# Mutational analysis of a minibinder against a putative transcriptional regulator

The target was a putative transcriptional regulator from *Teredinibacter turnerae*.

Target sequence: MYVPPPFAVTSEQQIWDFVQDNPFATLVYENCGQLENAAIPVRFCERNGKRYLRGHLARNNPMCAKGLKPLPLLALFNGGDHYVSPGWYPHKAQDARVVPTWNYAQVEIRGELHFYEDADWKLAHLRDFVSHFEQSVGGDWRIDEAPAPFIDKLLQAIVGVEIRVDSALGKFKLSQNQPEPARREVARRLSERGSALARLMADPDTPSAE

Starting binder sequence: SAIEFLLSLVMRALRDYANGNSSSSSYVAAFFLVFFNDEDDIEDFLEELEDDEELAEEMIDFFKRRFGDIDDS

Computed backbone of the complex, before any changes:
């Protein structure tokens, strides 16, 4: 992915925070000379100094049809997008170079997906997965309340996945190439329109031109 | 049968969930959406329960206890 310096995310922590805030990944992979995709929510985790994304798939997902072999892929995370009018820039009357553009936030993770059929692995994953997302909304629902034989059947119907992160790139295109008064007005306009990008524009770690 | 009741309940719950209806049945849909992202995968799973009527009955009883009255209409 091409990432111009003003838009490059330079903080690894900001990349992982973004993945945790936007956990529904699009996974892009190659199958018999064609690009295909699947979309799943993922859990970020670290162990032994390495980074992983964990999730699960229905066993009938086409990704599972190839004998569960390790699979190179791209994981794409999108934080939103919005058109930005040059008419929003306070300096438009003084600078004819203002043009229309789009703001957006994206993370690209390259890695290798590994499959897990072990029931204990899948159950531990699901317990962590449910606990994490329940806590994020103040809930306390637990998978262990369901009858164990039914959970066993559900576990047989899914395959665990874990993506080893080989590289990560973040591109936050948030008007950083504009003067500070223009950036403020864009953020205000996006906030009024309910765009999540306004929060990213206010983050002190967001890259800026100068 | 219990399997037929469970399938009918879950498929109705999925429609209610998709339409934004906040009924006891919508929690049944949410339970399965923990495991599957696609309604077709949920249907496939339920059809693959085969003839395990006892398991289907246990699951129906669990849903009644956890989410309250889940009448099939």
């Amino acid at each position: 992915m091409y990432v111009p310096p003003p838009f490059a995310v330079t903080s690894e922590q900001q990349i992982w925070d973004f993945v945790q805030d936007n956990p529904f990944a699009t996974l892009v992979y190659e199958n018999c000379g064609q690009l295909e995709n699947a979309a799943i929510p993922v859990r970020f985790c670290e162990r032994n100094g390495k980074r992983y994304l964990r999730g699960h798939l229905a066993r009938n997902n086409p990704m599972c049809a190839k004998g569960l072999k390790p699979l190179p892929l791209l994981a794409l995370f999108n934080g939103g997008d919005h058109y930005v009018s040059p008419g929003w820039y306070p300096h438009k009357a003084q600078d004819a170079r203002v043009v229309p553009t789009w703001n957006y936030a994206q993370v690209e993770i390259r890695g290798e997906l590994h499959f897990y059929e072990d029931a204990d692995w899948k159950l531990a994953h699901l317990r962590d997965f449910v606990s994490h997302f329940e806590q994020s909304v103040g809930g306390d629902w637990r998978i262990d309340e369901a009858p164990a034989p039914f959970i066993d059947k559900l576990l047989q119907a899914i395959v665990g996945v874990e993506i080893r992160v080989d590289s990560a790139l973040g591109k936050f295109k948030l008007s950083q190439n504009q003067p500070e008064p223009a950036r403020r007005e864009v953020a205000r306009r996006l906030s009024e329109r309910g765009s999540a990008l306004a929060r990213l524009m206010a983050d002190p770690d967001t890259p800026s031109a100068e | 049968s219990a399997i037929e009741f469970l399938l009918s309940l879950v498929m109705r719950a999925l429609r209610d969930y998709a339409n934004g209806n906040s009924s006891s049945s919508s929690y049944v849909a949410a339970f399965f959406l923990v495991f599957f992202n696609d309604e077709d995968d949920i249907e496939d799973f339920l059809e693959e329960l085969e003839d395990d009527e006892e398991l289907a009955e246990e699951m129906i009883d669990f849903f009644k206890r956890r989410f309250g009255d889940i009448d099939d209409s």

All structures and binding effects described here were computed, and none was measured.

## 1. F35P/F45M

The model indicated that the binder mutations F35P/F45M greatly weakened the interface relative to the starting design. The binder's Phe35, in helix 2, had packed against target Leu126, Ile143 and Leu154 and formed a backbone hydrogen bond to His56. Its Phe45, in helix 3, had covered target Phe150, Lys153, Leu154 and Ala157. The variant could not be placed reliably, perhaps because proline distorted the helix while methionine removed a broad aromatic face.

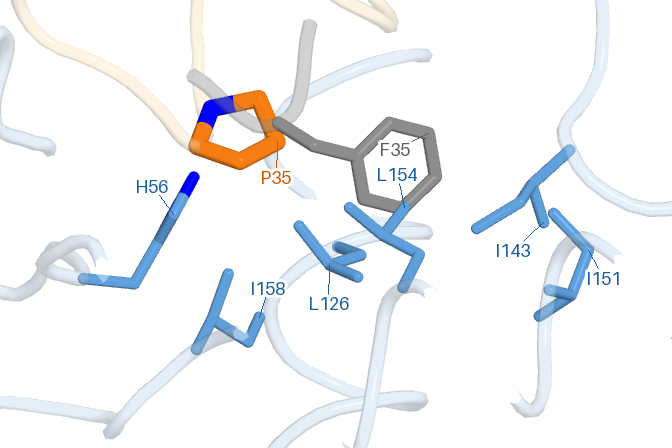
F35P beside target His56, Leu126, Ile143 and Leu154, with the old side chain gray, the new one orange and target residues blue. Each close-up shows one of several predicted models, with close polar atoms joined by dashes; some don't hold up in repeat predictions, and the text doesn't count them.

## 2. L6F/F31D/F45A

For L6F/F31D/F45A, the finding was that predicted binding deteriorated sharply. The binder's Leu6 had made no lasting contact, but its Phe31 had sat among target Trp141, Ala146, Phe150 and Leu154. No dependable binding mode emerged. Burying aspartate in that nonpolar site was probably costly, as was truncating binder Phe45.

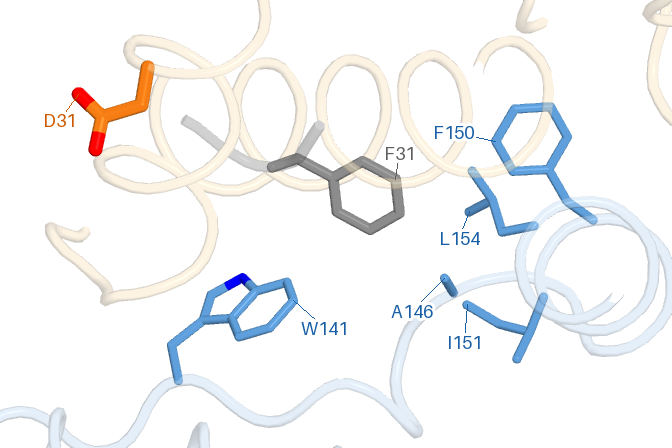
F31D, with the variant laid onto the earlier design's pose, near target Trp141, Ala146, Phe150 and Leu154.

## 3. F45I/L55E/M59V

F45I/L55E/M59V was a predicted loss for binding. In binder helix 4, Leu55 had touched target Pro149, Phe150 and Lys153, and Met59 had touched target Pro147 and Phe150. All three mutations thus bordered the same target ring, which smaller or charged side chains may have covered poorly, although the variant's placement was uncertain.

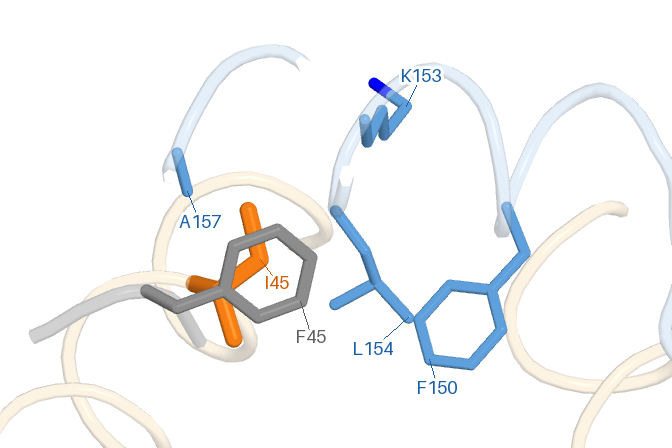
F45I with target Phe150, Lys153, Leu154 and Ala157.

## 4. F45Q/L49A/F62V

According to the model, F45Q/L49A/F62V severely weakened the interface. Binder Phe62, in helix 4, had rested on the target's Glu145, Ala146 and Pro147, whereas binder Leu49 had only grazed target Lys153. The complex was no longer well defined, plausibly because nonpolar surface was removed from two helices at once.

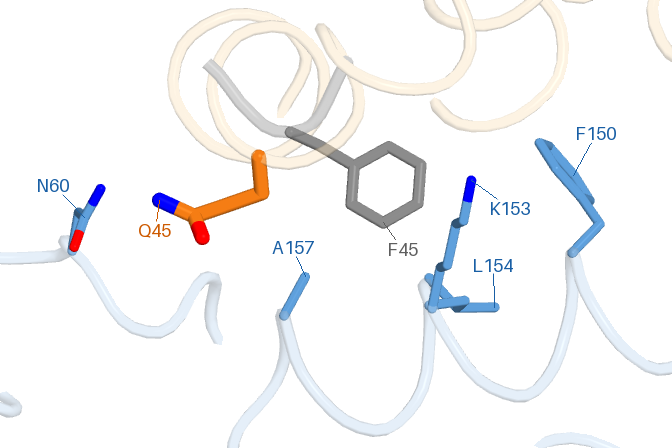
F45Q near target Asn60, Phe150, Lys153, Leu154 and Ala157.

## 5. F45W/M59V/F62R

With F45W/M59V/F62R, predicted binding deteriorated. No reliable arrangement was found, so the new contacts were unknown. Tryptophan may have been too bulky beside target Phe150 and Leu154, while valine and arginine may have fitted less closely around target Pro147.

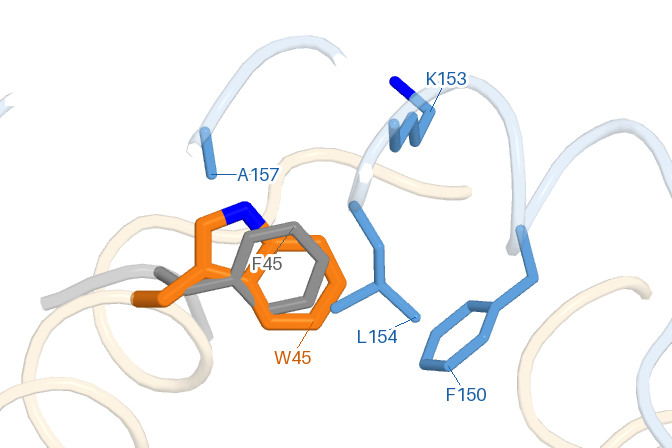
F45W with target Phe150, Lys153, Leu154 and Ala157.

## 6. F62Y/R66K/D72K

F62Y/R66K/D72K was predicted to be roughly binding-neutral, and the starting design remained the best design so far. Binder Tyr62 kept the packing on target Glu145, Ala146 and Pro147, and binder Lys66 preserved arginine's salt bridge to Glu145. Loop position 72 had no stable contact in either form. Conserving the ring and the positive charge apparently sufficed.

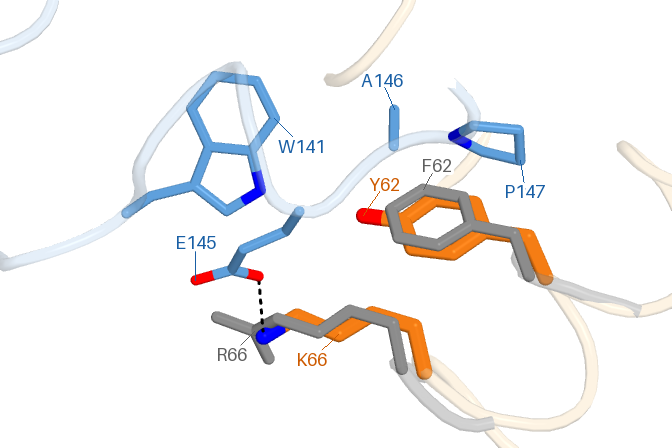
F62Y/R66K beside target Trp141, Glu145, Ala146 and Pro147.

## 7. L7R/M59Q/F62Y

The model indicated that L7R/M59Q/F62Y strengthened the interface, and this variant became the best design so far. Binder Gln59 and Tyr62 retained their predecessors' partners, and Arg7, in helix 1, had no persistent contact. The new packing arose elsewhere: binder Leu6 reached target Phe150, and binder Phe31 and Phe35 reached target Ile151. This suggested a small adjustment in fit that could not be assigned to one mutation.

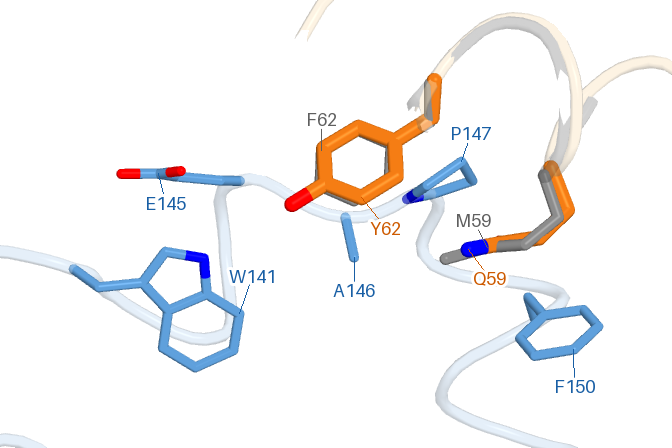
M59Q/F62Y near target Trp141, Glu145, Pro147 and Phe150.

## 8. D40E/E48F

For D40E/E48F, the result was that predicted binding improved, and both helix 3 mutations were carried forward. Binder Glu48 had merely brushed target Asn60, whereas Phe48 packed against target Lys153, Gln156 and Ala157. Binder Leu49 gained target Phe150, although binder Phe31 lost target Ile151. Since position 40 made no steady contact, broader coverage of the target helix by the new ring was the likelier, though unisolated, explanation.

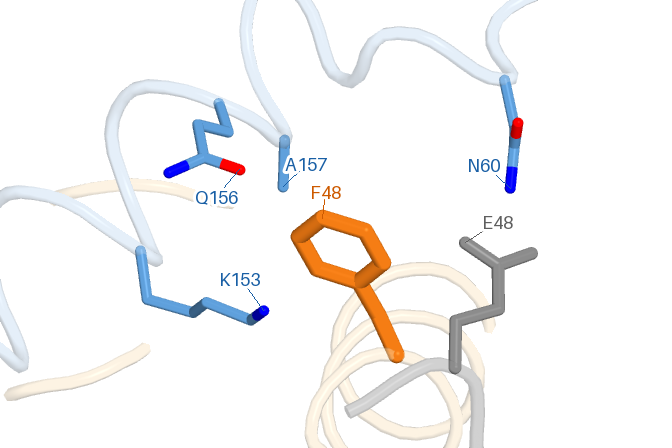
E48F with target Asn60, Lys153, Gln156 and Ala157.

## 9. F36I/Y62I

F36I/Y62I was a large predicted loss against the best design so far, now variant 8. The binder's loop residue Phe36 had contacted target Ala58, Leu154, Ala157 and Ile158. In that design, binder Tyr62 also hydrogen-bonded to target Trp141. An isoleucine side chain offers neither a ring's reach nor a hydroxyl, which may explain why no convincing complex was obtained.

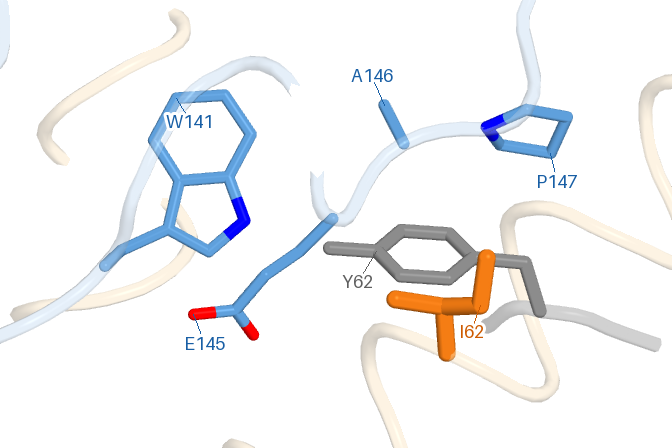
Y62I beside target Trp141, Glu145, Ala146 and Pro147.

## 10. N37L/D44H

In the model, N37L/D44H weakened the interface. Binder Asn37, in a loop, had hydrogen-bonded to the backbone of target Ala39, and leucine instead packed against target Phe24, Ile40 and Pro41. Binder His44 kept aspartate's hydrogen bond to target Asn60. The added packing possibly failed to repay the lost polar bond, though the charge change at position 44 could also have contributed.

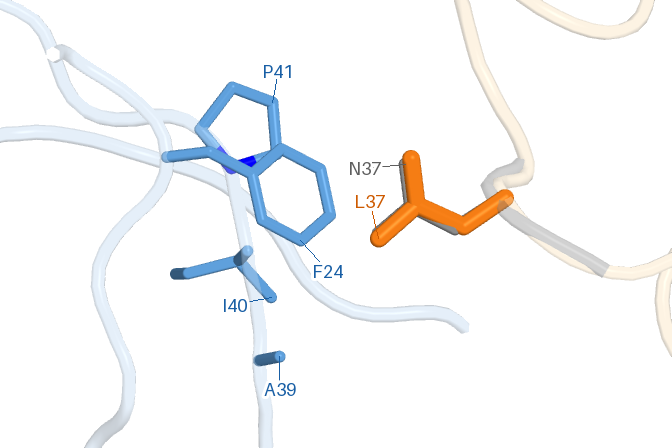
N37L with target Phe24, Ala39, Ile40 and Pro41.

## 11. F32K/F36V/F45K

With F32K/F36V/F45K, predicted binding deteriorated severely. Binder Phe32, like Phe45, had lain against target Phe150 and Leu154. The variant had no trustworthy placement, consistent with two charges being introduced at a hydrophobic patch while binder position 36 shrank.

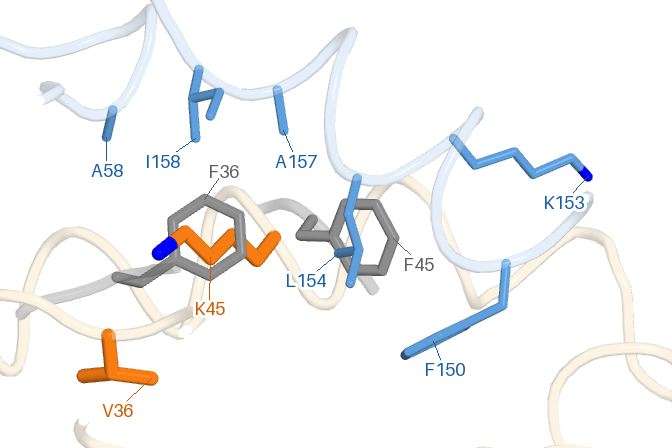
F36V/F45K near target Ala58, Phe150, Lys153, Leu154 and Ile158.

## 12. F36L/D41Y/F48D

F36L/D41Y/F48D was a loss for computed binding. Binder Leu36 retained target Ala58 and Ala157 but no longer reached Leu154 or Ile158, and binder Asp48 lost the ring's contacts with the target helix. Binder Tyr41 added target Asn60 and Asn61 to the existing Ala58 contact, which apparently did not compensate.

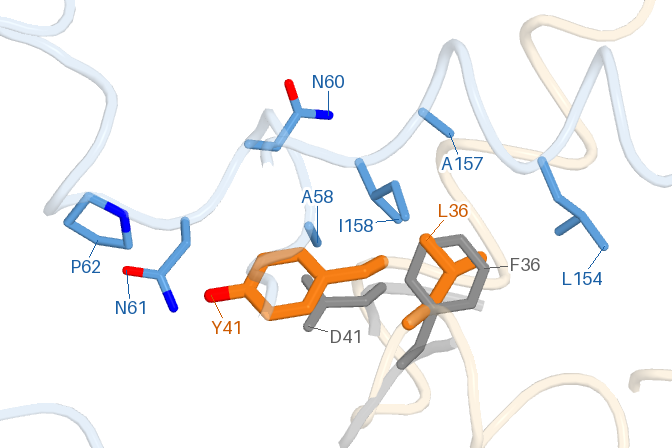
F36L/D41Y with target Ala58, Asn60, Asn61, Leu154, Ala157 and Ile158.

## 13. L55V/R66E

The model indicated that L55V/R66E greatly weakened the interface. Binder Val55 kept target Pro149 and Phe150 but lost Lys153, which formed a new salt bridge with binder Asp52. At binder position 66, the salt bridge to target Glu145 gave way to two neighboring negative charges. Repulsion, together with reduced packing, was a plausible cause.

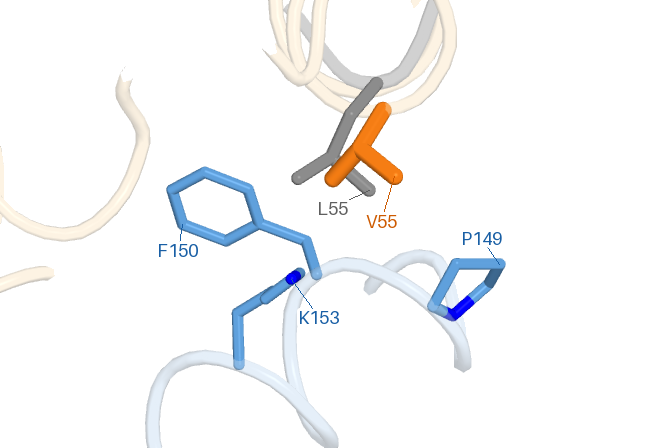
L55V beside target Pro149, Phe150 and Lys153.

## 14. F31W/R66K

For F31W/R66K, the finding was that predicted binding declined. Binder Trp31 exchanged target Trp141 for Ile151, while binder Lys66 kept the salt bridge. Binder Val34 gained packing on target Trp141 but lost its backbone hydrogen bond to target His56. Binder Phe35 lost target Leu126, and binder Tyr62 lost its bond to Trp141. Because R66K had been tolerated in variant 6, the larger ring seemed more likely to have displaced these neighbors.

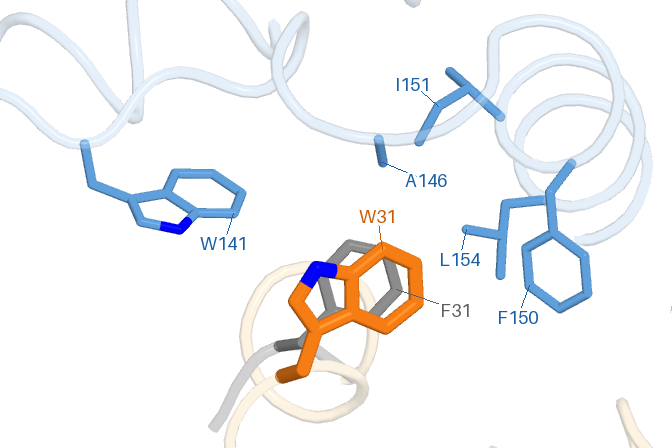
F31W with target Trp141, Ala146, Phe150, Ile151 and Leu154.

## 15. F36L/D44Q/F45E

F36L/D44Q/F45E was a major predicted loss for binding. Both binder phenylalanines had contacted target Leu154 and Ala157, and binder Asp44 had bonded to target Asn60. The new geometry was unresolved, but any attraction between glutamate and target Lys153 seemingly could not replace the aromatic packing.

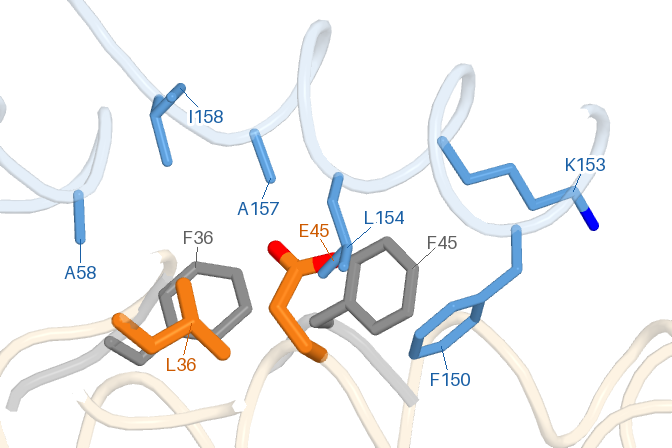
F36L/F45E near target Ala58, Phe150, Lys153, Leu154 and Ala157.

## 16. L55W/Q59Y/R66Y

According to the model, L55W/Q59Y/R66Y left the interface far weaker. Binder Leu55 and Gln59 had both adjoined target Phe150, where larger rings may have caused crowding, and tyrosine could not supply the salt bridge to target Glu145. No reliable complex was available to check either explanation.

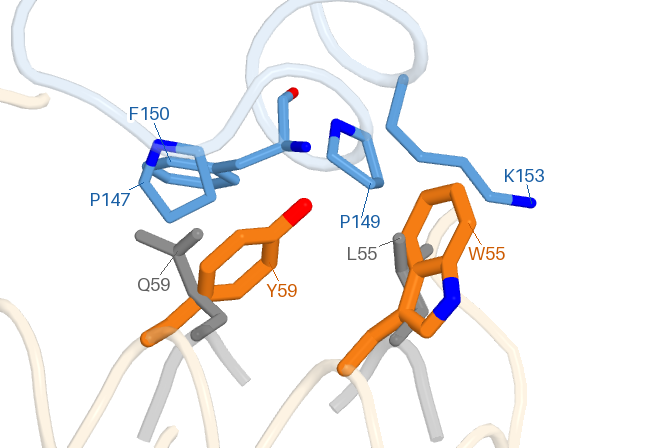
L55W/Q59Y with target Pro147, Pro149, Phe150 and Lys153.

## 17. R15A/Y27K/L49I

With R15A/Y27K/L49I, predicted binding improved, and this variant replaced variant 8 as the best design so far. Binder Ile49, in helix 3, kept leucine's contact with target Phe150 and added Lys153, possibly because its different branching fitted better. Binder positions 15 and 27 had no stable contacts before or after, so any contribution from them remained unexplained.

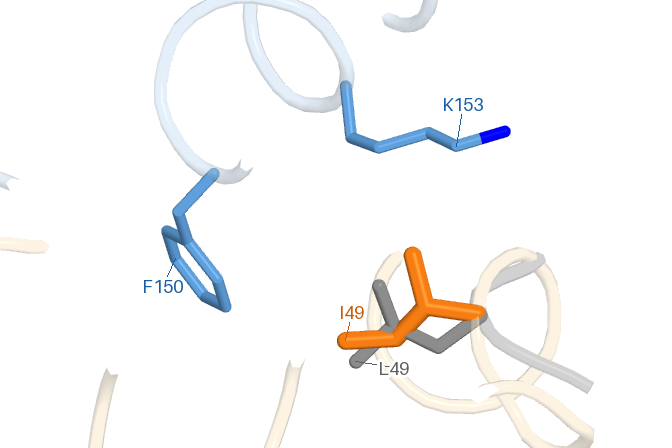
L49I beside target Phe150 and Lys153.

## 18. F45A/D52L/E58A

F45A/D52L/E58A was a large predicted loss for binding. Binder Glu58 had rested against target Pro147, whereas the binder's loop residue Asp52 had no consistent partner. The variant could not be positioned with confidence, plausibly in part because Ala45 left target Phe150 and Leu154 poorly covered.

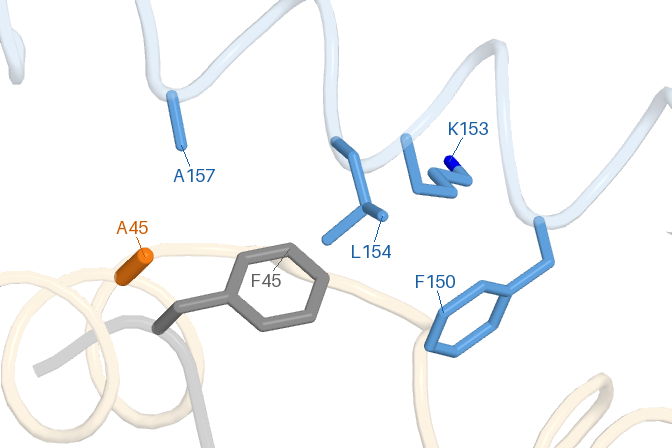
F45A with target Phe150, Lys153, Leu154 and Ala157.

## Final design and interface requirements

Variant 17 was the best overall, with far better predicted binding than the starting design. It carried L7R/R15A/Y27K/D40E/E48F/L49I/M59Q/F62Y.

Final binder sequence: SAIEFLRSLVMRALADYANGNSSSSSKVAAFFLVFFNDEEDIEDFLEFIEDDEELAEEQIDYFKRRFGDIDDS

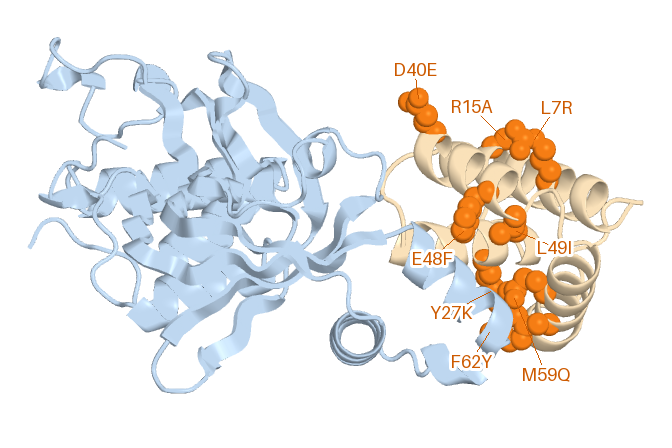
The final complex, with the target pale blue, the binder pale orange and side chains that differ from the start as orange spheres.

The predictions favored phenylalanines at binder positions 31, 32, 35, 36 and 45, gathered around target Leu154 and the neighboring Phe150. Every variant that altered one of them fared worse, although each carried additional mutations. The preferred design extended this surface with Phe48 and Ile49 along target Lys153, and kept the medium-sized Leu55 and Gln59 beside target Phe150.

At the rim, the predictions favored an aromatic residue at binder position 62, where tyrosine could bond to target Trp141, and a positive charge at position 66 opposite target Glu145. They also favored keeping the hydrogen bonds from binder Val34 and Phe35 to target His56, from binder Asn37 to target Ala39, and from binder position 44 to target Asn60. They argued against charges, proline or smaller side chains in the aromatic cluster, tryptophan at positions already well packed, and an acidic residue facing target Glu145.